Student: The target is an IrrE N-terminal-like domain-containing protein: MACSEKIFNLIKSVYNKVGSLDPIEIAKAYKYNIIYRPIGPTTLGTRIQSCRKTTIILDNNLQEAEQILVPLHEIKHCLMDKGVGTPFLRRYSTFVPISKREAEANEFAMNCLACLYSYDLENLTKYQICDYFNLDYYWSNFI

The starting design is an 88-residue minibinder: MKKRKLLAPDGDLKIVKQGSETIAIQRFTYDDDDPTNLAAMSKKVNSSSWDFGPKILSVEADGNTVTIRVRLRNADPDASYFMFVFER

Folding the sequences together gives this model.
């Protein structure tokens, strides 16, 4: 799964508007609320849209890279999938096959994560990148 | 893991041929003109991998913006690219 033109254009648009791909900075720019709740260990994140307000809900115990990856996955849904029900993001590859929208959210998140740590990823294979982030190799499909 | 500070773009990416080289040119909001503090990476649209080989050629300051010229490695002149500049 390569970075599609659609997702590449989304990343470029976000970068141009926000000046960053850090999920906290993106959420601030788009006025998305981020809250933490004990929804794990299997469920990592979700979003709620109510009364024109958007809240991203993250598990309390996300691993280091997940603290960046999971909100980026939800941000893609906030930007492109408004009013569409999407499943909770789960830690393992138990939701195979995944929808096009979920694959797109994973692609957006993983490519933004890679950009944020790009200097450390030089000369790494996609599997070594997953090792660097302590992520399941499932994520290698999105980078 | 150490997150890098990305420079905020202040304009569109332009790609030009200059002799045998392919040069990416973009403006950024930034207030330092020392190229040794910066690095770049690029991604061709619809490719499966990021290219870490771009080399910053110059950083030309004008107030709180800089124009950065970057040599791309093995660039396809008919392709679209995505580029980041970041602090080392």
């Amino acid at each position: 799964m390569a970075c599609s033109e659609k997702i590449f254009n989304l990343i470029k648009s976000v970068y141009n508007k926000v000046g960053s791909l850090d999920p906290i900075e993106i959420a601030k720019a788009y006025k998305y609320n981020i809250i933490y709740r004990p929804i794990g260990p299997t469920t990592l994140g979700t979003r709620i849209q109510s009364c024109r307000k958007t809240t991203i809900i993250l598990d309390n115990n996300l691993q280091e890279a997940e603290q960046i990856l999971v909100p980026l996955h939800e941000i893609k849904h906030c930007l492109m999938d408004k009013g569409v029900g999407t499943p909770f993001l789960r830690r393992y590859s138990t939701f195979v096959p995944i929808s096009k929208r979920e694959a797109e959210a994973n692609e957006f998140a993983m490519n933004c994560l890679a950009c944020l740590y790009s200097y450390d990823l030089e000369n790494l294979t996609k599997y070594q990148i997953c090792d660097y982030f302590n992520l399941d190799y499932y994520w290698s499909n999105f980078i | 893991m150490k997150k890098r500070k990305l420079l905020a773009p202040d304009g569109d990416l332009k790609i030009v041929k200059q002799g045998s080289e392919t040069i990416a040119i973009q403006r950024f909001t930034y207030d330092d003109d020392d190229p040794t503090n910066l690095a770049a990476m690029s991604k061709k649209v619809n490719s499966s991998s990021w290219d870490f080989g771009p080399k910053i050629l110059s950083v030309e300051a004008d107030g709180n913006t800089v124009t950065i010229r970057v040599r791309l490695r093995n660039a396809d002149p008919d392709a679209s690219y995505f580029m980041f500049v970041f602090e080392r």

Where do they meet?

Tutor: On a mostly helical site that includes the target's F8, I11, K12 and Y15 and its stretch from C115 to D120. Every structure and binding verdict here comes from modelling, not measurement. In what follows, swapped residues are the binder's, and their partners are the target's.

Student: In the binder's loops, L6 rests against Y15 and L21, and F52 against S118, L121 and E122. Does L6K+F52L damage predicted binding?

Tutor: It does; binding suffers. The mutant has no reliable placement. A charge replacing leucine, or a lost ring, could weaken packing.

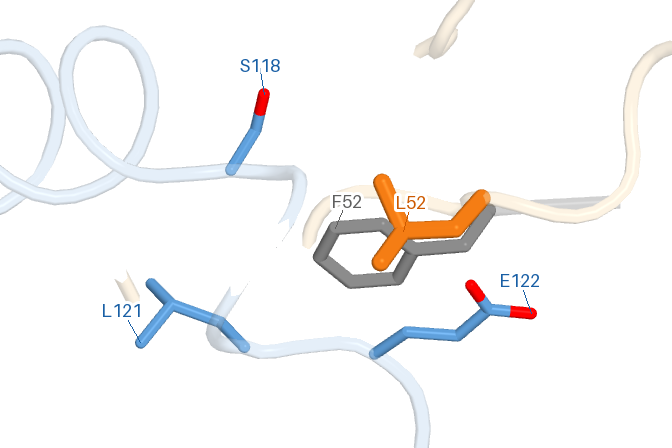
F52L on the earlier pose near S118, L121 and E122, with the old side chain gray, the new orange and target residues blue. Dashes in these pictures mark polar contacts in a single prediction; a bond that most other predictions lack is treated as absent in the text.

Student: K2 grazes L116, Y117, D120 and Y132, while S47 grazes C3. Is predicted binding better after K2N+S47N, or not?

Tutor: Not. It's worse, and the pose is uncertain. Such faint contacts don't explain the loss.

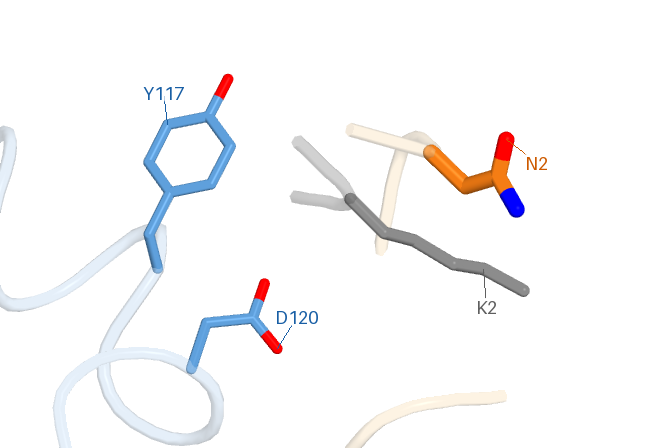
K2N on the earlier pose near Y117 and D120.

Student: K3 forms a salt bridge with D22 and lies against L116 and Y117; P9 meets Y15 and N16. Is K3Q+P9Y deleterious to modelled binding?

Tutor: Yes, deleterious, with no dependable pose. Glutamine cannot keep a salt bridge, and losing proline may loosen the loop.

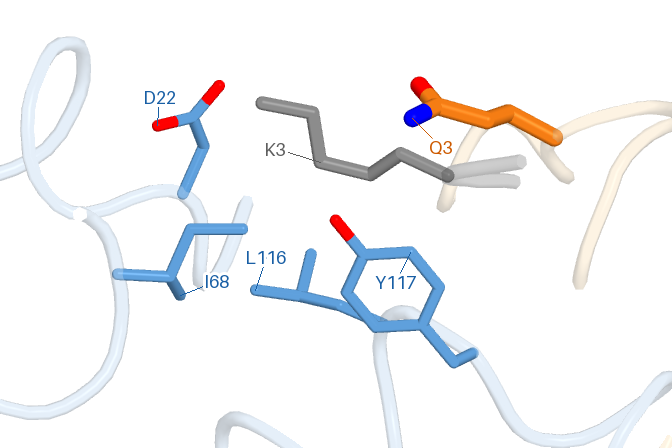
K3Q on the earlier pose near D22, L116 and Y117.

Student: V45 touches E5 and F8, and F84, on strand 6, covers Y15, L21 and C115. Does V45R+F84L improve this binder?

Tutor: It appears not; predicted binding worsens and no clear pose emerges. Leucine may underfill the ring's space, or arginine may crowd F8.

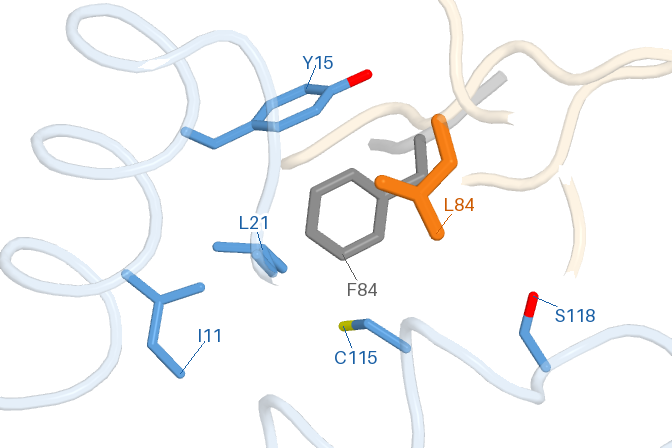
F84L near Y15, L21 and C115.

Student: F52 borders S118, L121 and E122, while F82, on strand 6, sits among F8, I11, K12 and Y15. Is F52Y+F82K a poorer binder than the running best?

Tutor: Yes, predicted poorer, without a settled pose. I suspect the lysine, which brings charge to a largely nonpolar patch beside K12, but the added hydroxyl could matter too.

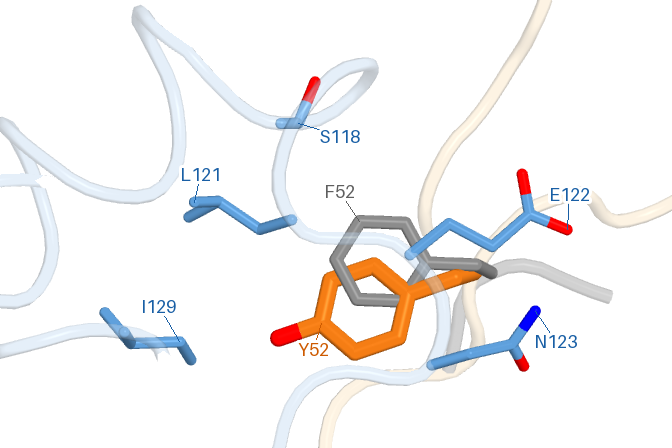
F52Y on the earlier pose near S118, L121 and E122.

Student: N46 brushes S4 and E5, and S48 brushes A2 and I143. My colleague expects N46I+S48F to bind more poorly. Is that true?

Tutor: The prediction agrees, and leaves the placement unresolved. Greasy side chains may not suit this polar loop, though the contacts say little.

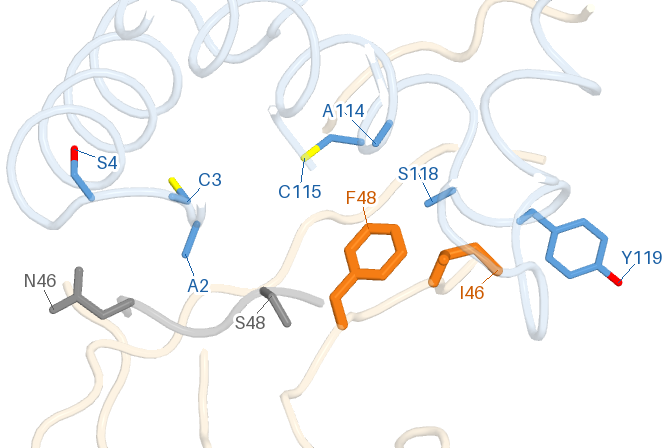
N46I+S48F on the earlier pose near A2, C3 and S4.

Student: M41, on strand 3, meets C115 and S118, and F84 covers Y15, L21 and C115. Assess whether M41Q+F84E damages binding.

Tutor: It does in the model, which finds no convincing pose. Both swaps make nonpolar contacts polar, and burying glutamate is probably costly.

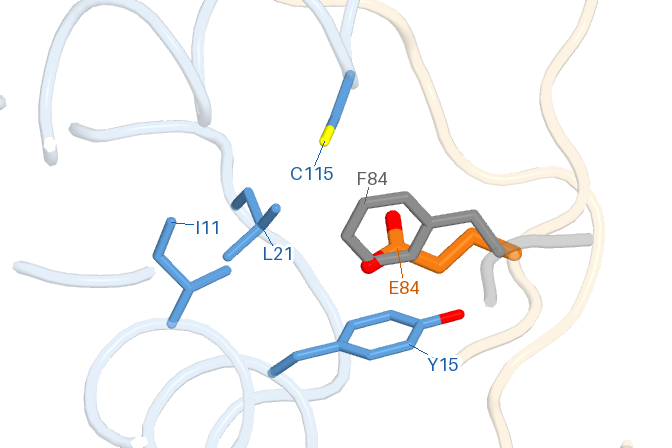
F84E on the earlier pose near Y15, L21 and C115.

Student: V45 touches E5 and F8; F82 touches F8, I11, K12 and Y15. Is binding better after V45H+F82I, or not?

Tutor: Better, the model says, so this becomes the running best. Both new residues keep the same partners. Isoleucine may fit the helix face more snugly while staying nonpolar, but neither swap can take sole credit.

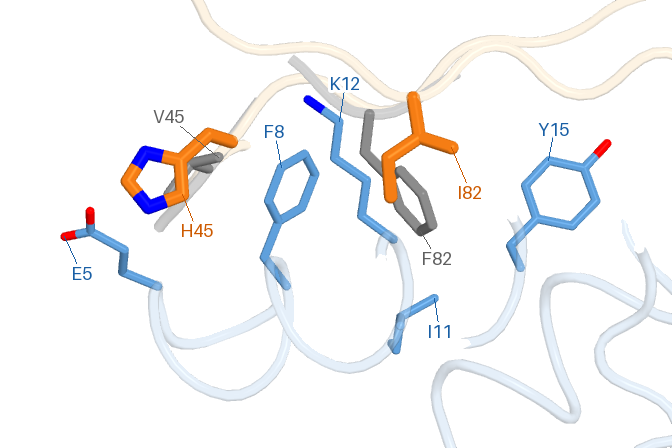
V45H+F82I near E5, F8, I11, K12 and Y15.

Student: K44, on strand 3, skims F8, and H45 lies against E5 and F8. Is K44R+H45A deleterious?

Tutor: No; it is predicted to be advantageous, and both swaps carry forward. R44 still only skims F8, while A45 keeps F8 and leaves E5. The binder's K43 and S48 gain hydrogen bonds to the backbone of the target's M1, which the binder's W50 now touches too, although F52 loses L121. A smaller residue at 45 may let the loop settle.

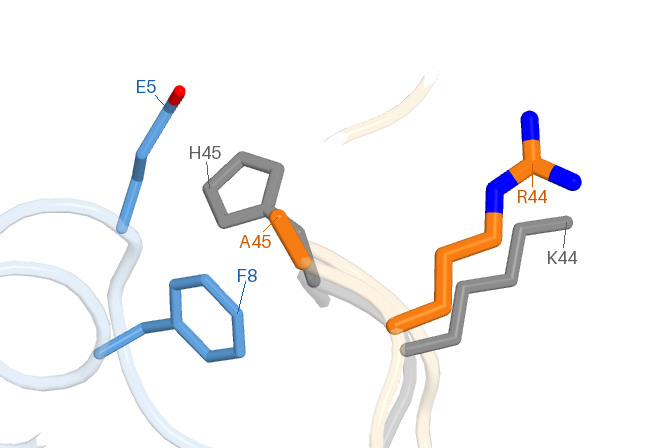
K44R+H45A near E5 and F8.

Student: Y81's backbone hydrogen-bonds to K12, and I82 nestles among F8, I11, K12 and Y15. Is the binder improved by Y81E+I82R?

Tutor: It appears not; modelled binding worsens and the pose changes. E81 has no lasting partner, while R82 meets F88 and forms a salt bridge with E102. The original patch probably accommodates arginine poorly.

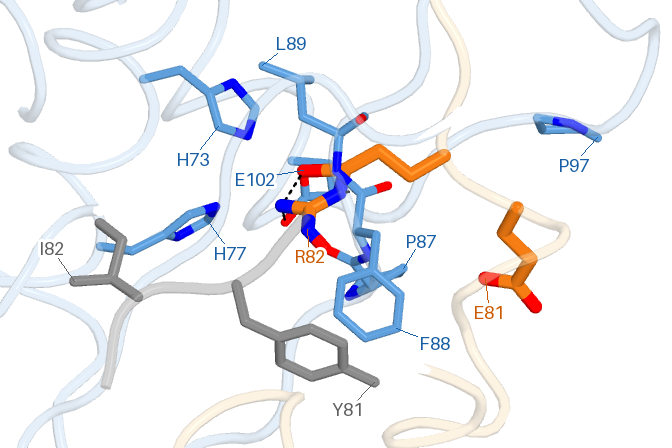
Y81E+I82R near F88 and E102, with the old binder laid onto the new pose.

Student: A45 touches F8, as does I82, along with I11, K12 and Y15. Is A45V+I82N a poorer binder than the running best?

Tutor: Yes, far poorer in the prediction, with no trustworthy pose. The starting design had valine at 45, so the polar asparagine is the likelier cause.

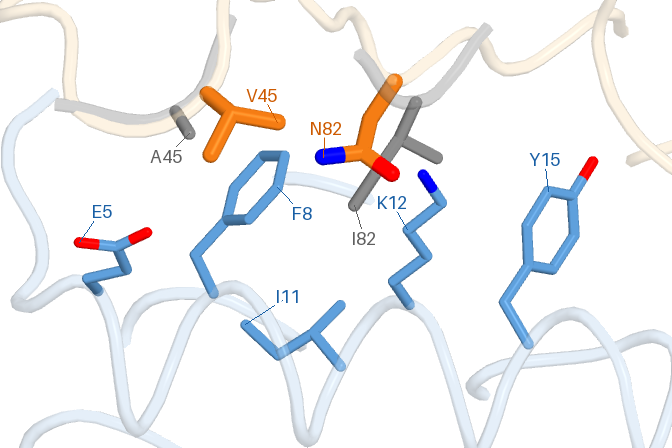
A45V+I82N on the earlier pose near F8, I11, K12 and Y15.

Student: S47 lightly touches the target's M1 and A2, and G53 has no steady partner. My colleague thinks S47G+G53S binds more poorly. Your opinion?

Tutor: No, it is predicted to bind more strongly and becomes the running best. G47 keeps those light contacts and S53 grazes E122. The binder's A39 and M41 gain Y119, and P9 gains G19. Its K3 loses L116, and the hydrogen bonds from R4 to L116's backbone and K43 to M1's disappear. Altered loop flexibility may reseat the binder; the swaps' own contacts explain little.

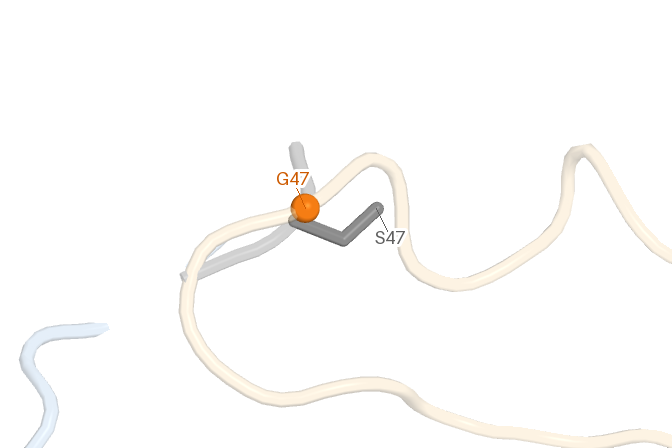
S47G, with no target residue close enough to draw.

Student: N46 now has no regular partner, and F86, on strand 6, leans on L116 and Y119. Assess whether N46F+F86E damages binding.

Tutor: It does; predicted binding suffers badly and the placement is unclear. Glutamate probably cannot replace a ring against those hydrophobic neighbours, though N46F may contribute.

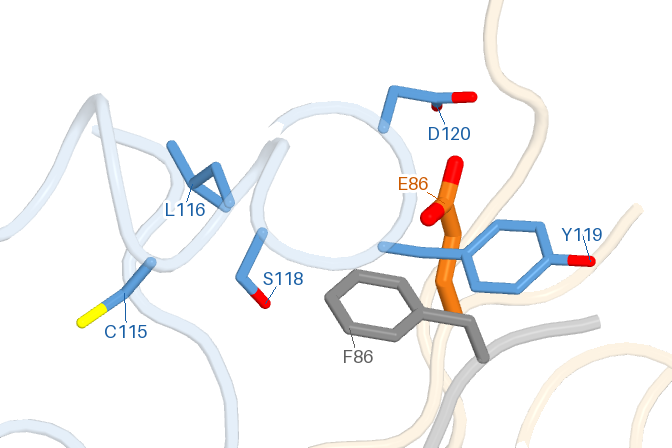
F86E on the earlier pose near L116, Y119 and D120.

Student: P9 meets Y15 and G19, and I82 occupies the patch of F8, I11, K12 and Y15. Is binding better after P9I+I82R, or not?

Tutor: Not. It's predicted to be far worse. The pose shifts so that I9 takes over that patch, while R82 touches F8 and pairs with E5. The binder's R4 gains hydrogen bonds but loses its salt bridge to D120. The patch seems to prefer a nonpolar occupant, even at the cost of other contacts.

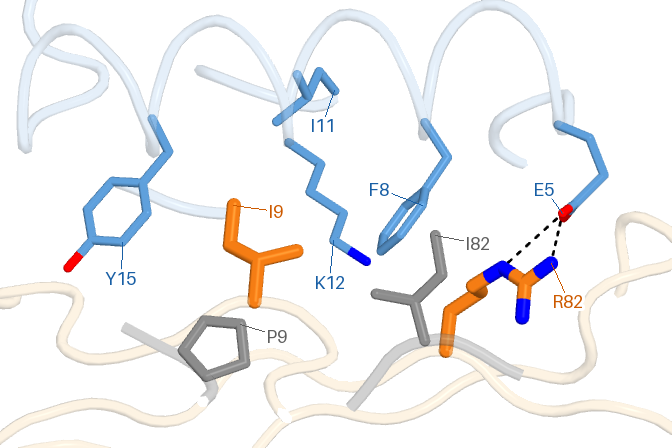
P9I+I82R near E5, F8, I11, K12 and Y15, with the old binder laid onto the new pose.

Student: R44 only skims F8, whereas I82 sits against it and I11, K12 and Y15. Is R44P+I82R deleterious?

Tutor: Yes, severely so in the model, with no firm pose. Arginine at 82 again accompanies a loss, but proline could also disrupt strand 3.

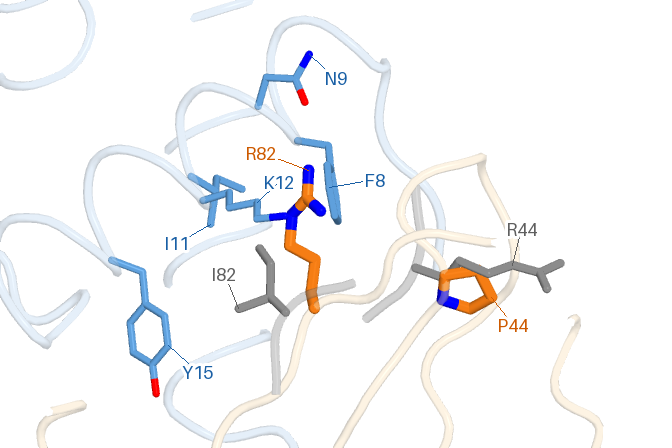
R44P+I82R on the earlier pose near F8, I11, K12 and Y15.

Student: K3 now just brushes Y117, and Y81 brushes F8 and K12. Does K3I+Y81I improve the binder?

Tutor: It appears not; predicted binding falls sharply and the pose is unreliable. These marginal contacts don't account for that.

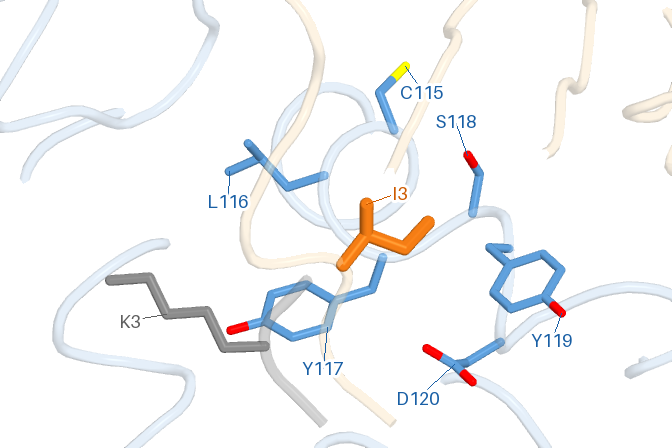
K3I on the earlier pose near L116, Y117 and D120.

Student: R4 lies along Y119 and forms a salt bridge with D120, while L6 touches Y15. Is R4K+L6E a poorer binder than the running best?

Tutor: Yes, a much poorer predicted binder, with no secure placement. Lysine keeps the charge at 4, so I suspect the charge replacing leucine, although arginine's shape may matter.

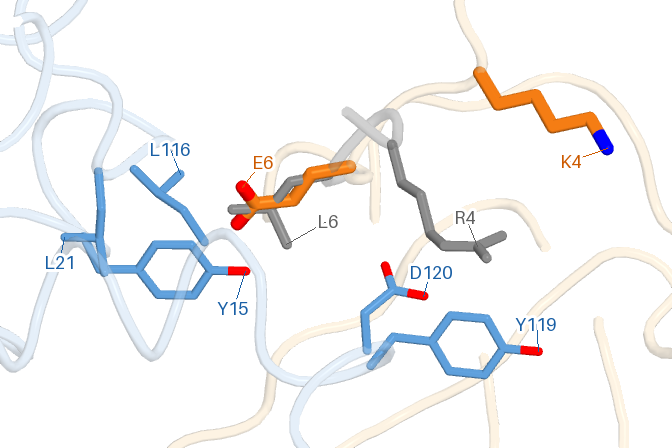
R4K+L6E on the earlier pose near Y15, Y119 and D120.

Student: The binder's M1 reaches E64, A65, Y117, Y132 and F133, and A45 touches F8. Is my colleague right that M1N+A45Y binds more poorly?

Tutor: Yes, by a wide predicted margin. N1 retains only Y132, hydrogen-bonding to its backbone. Y45 touches S4, E5 and F8 and bonds to E5's backbone, while the binder's A39 and M41 lose Y119 and K43 loses N111. The new bonds probably cannot repay methionine's lost packing, and tyrosine may displace the loop.

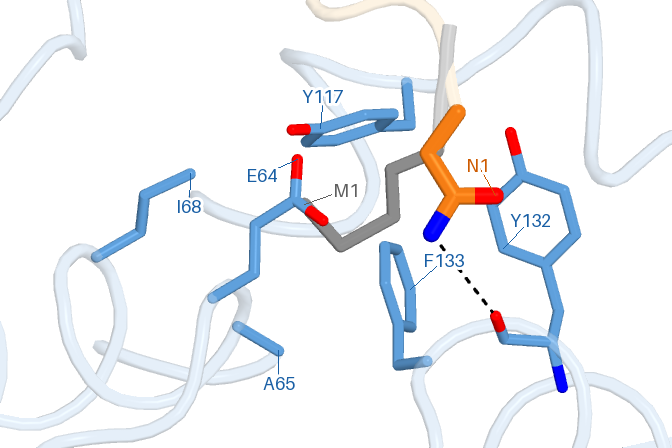
M1N near E64, A65, Y117, Y132 and F133.

Student: W50 spans the target's M1, A114, C115 and S118, and I82 meets F8, I11, K12 and Y15. Assess whether W50F+I82H damages binding.

Tutor: It does, heavily, in the prediction, and no credible pose results. The smaller ring at 50 may cover too little, or histidine may be too polar for 82.

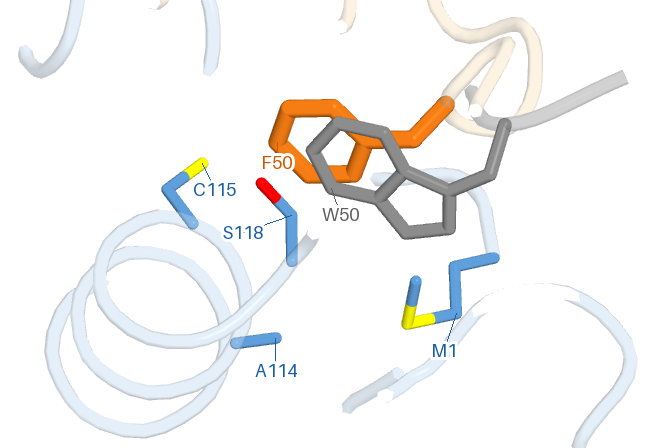
W50F on the earlier pose near the target's M1, A114, C115 and S118.

Student: Which design is best overall?

Tutor: The one carrying K44R+V45A+S47G+G53S+F82I. It has a confidently modelled interface and is predicted to bind far better than the start: MKKRKLLAPDGDLKIVKQGSETIAIQRFTYDDDDPTNLAAMSKRANGSSWDFSPKILSVEADGNTVTIRVRLRNADPDASYIMFVFER

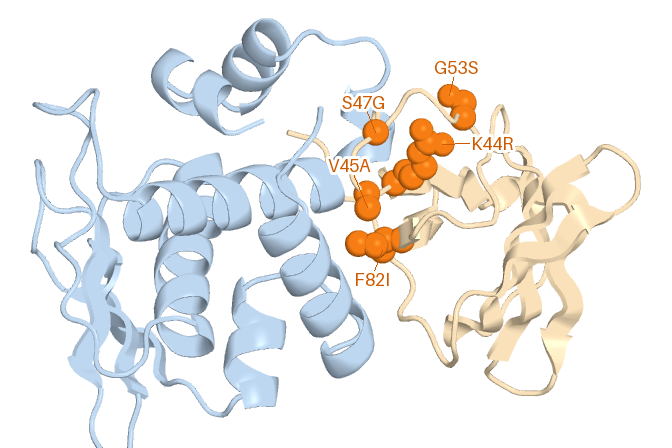
The final complex, with the target pale blue, the binder pale orange and changed side chains as orange spheres.

Student: What does this target want from a binder?

Tutor: Swaps came in pairs, so single positions are inferences. The predictions favor a nonpolar strand 6: I82 against F8, I11, K12 and Y15, F84 against Y15, L21 and C115, and F86 against L116 and Y119. Around it, they favor the binder's M1 reaching Y117, Y132 and F133, R4 pairing with D120, nonpolar L6 and P9 beside Y15, M41 against Y119, and broad W50 over C115. Small A45 beside F8, and G47 together with S53, seem to suit the loop.

They disfavor charged or polar replacements at 6, 82, 84 and 86, shrinking M1, W50 or F84, and adding bulky hydrophobic groups at 45, 46 or 48. Even lightly touching positions call for care, since changing them can move the whole modelled interface.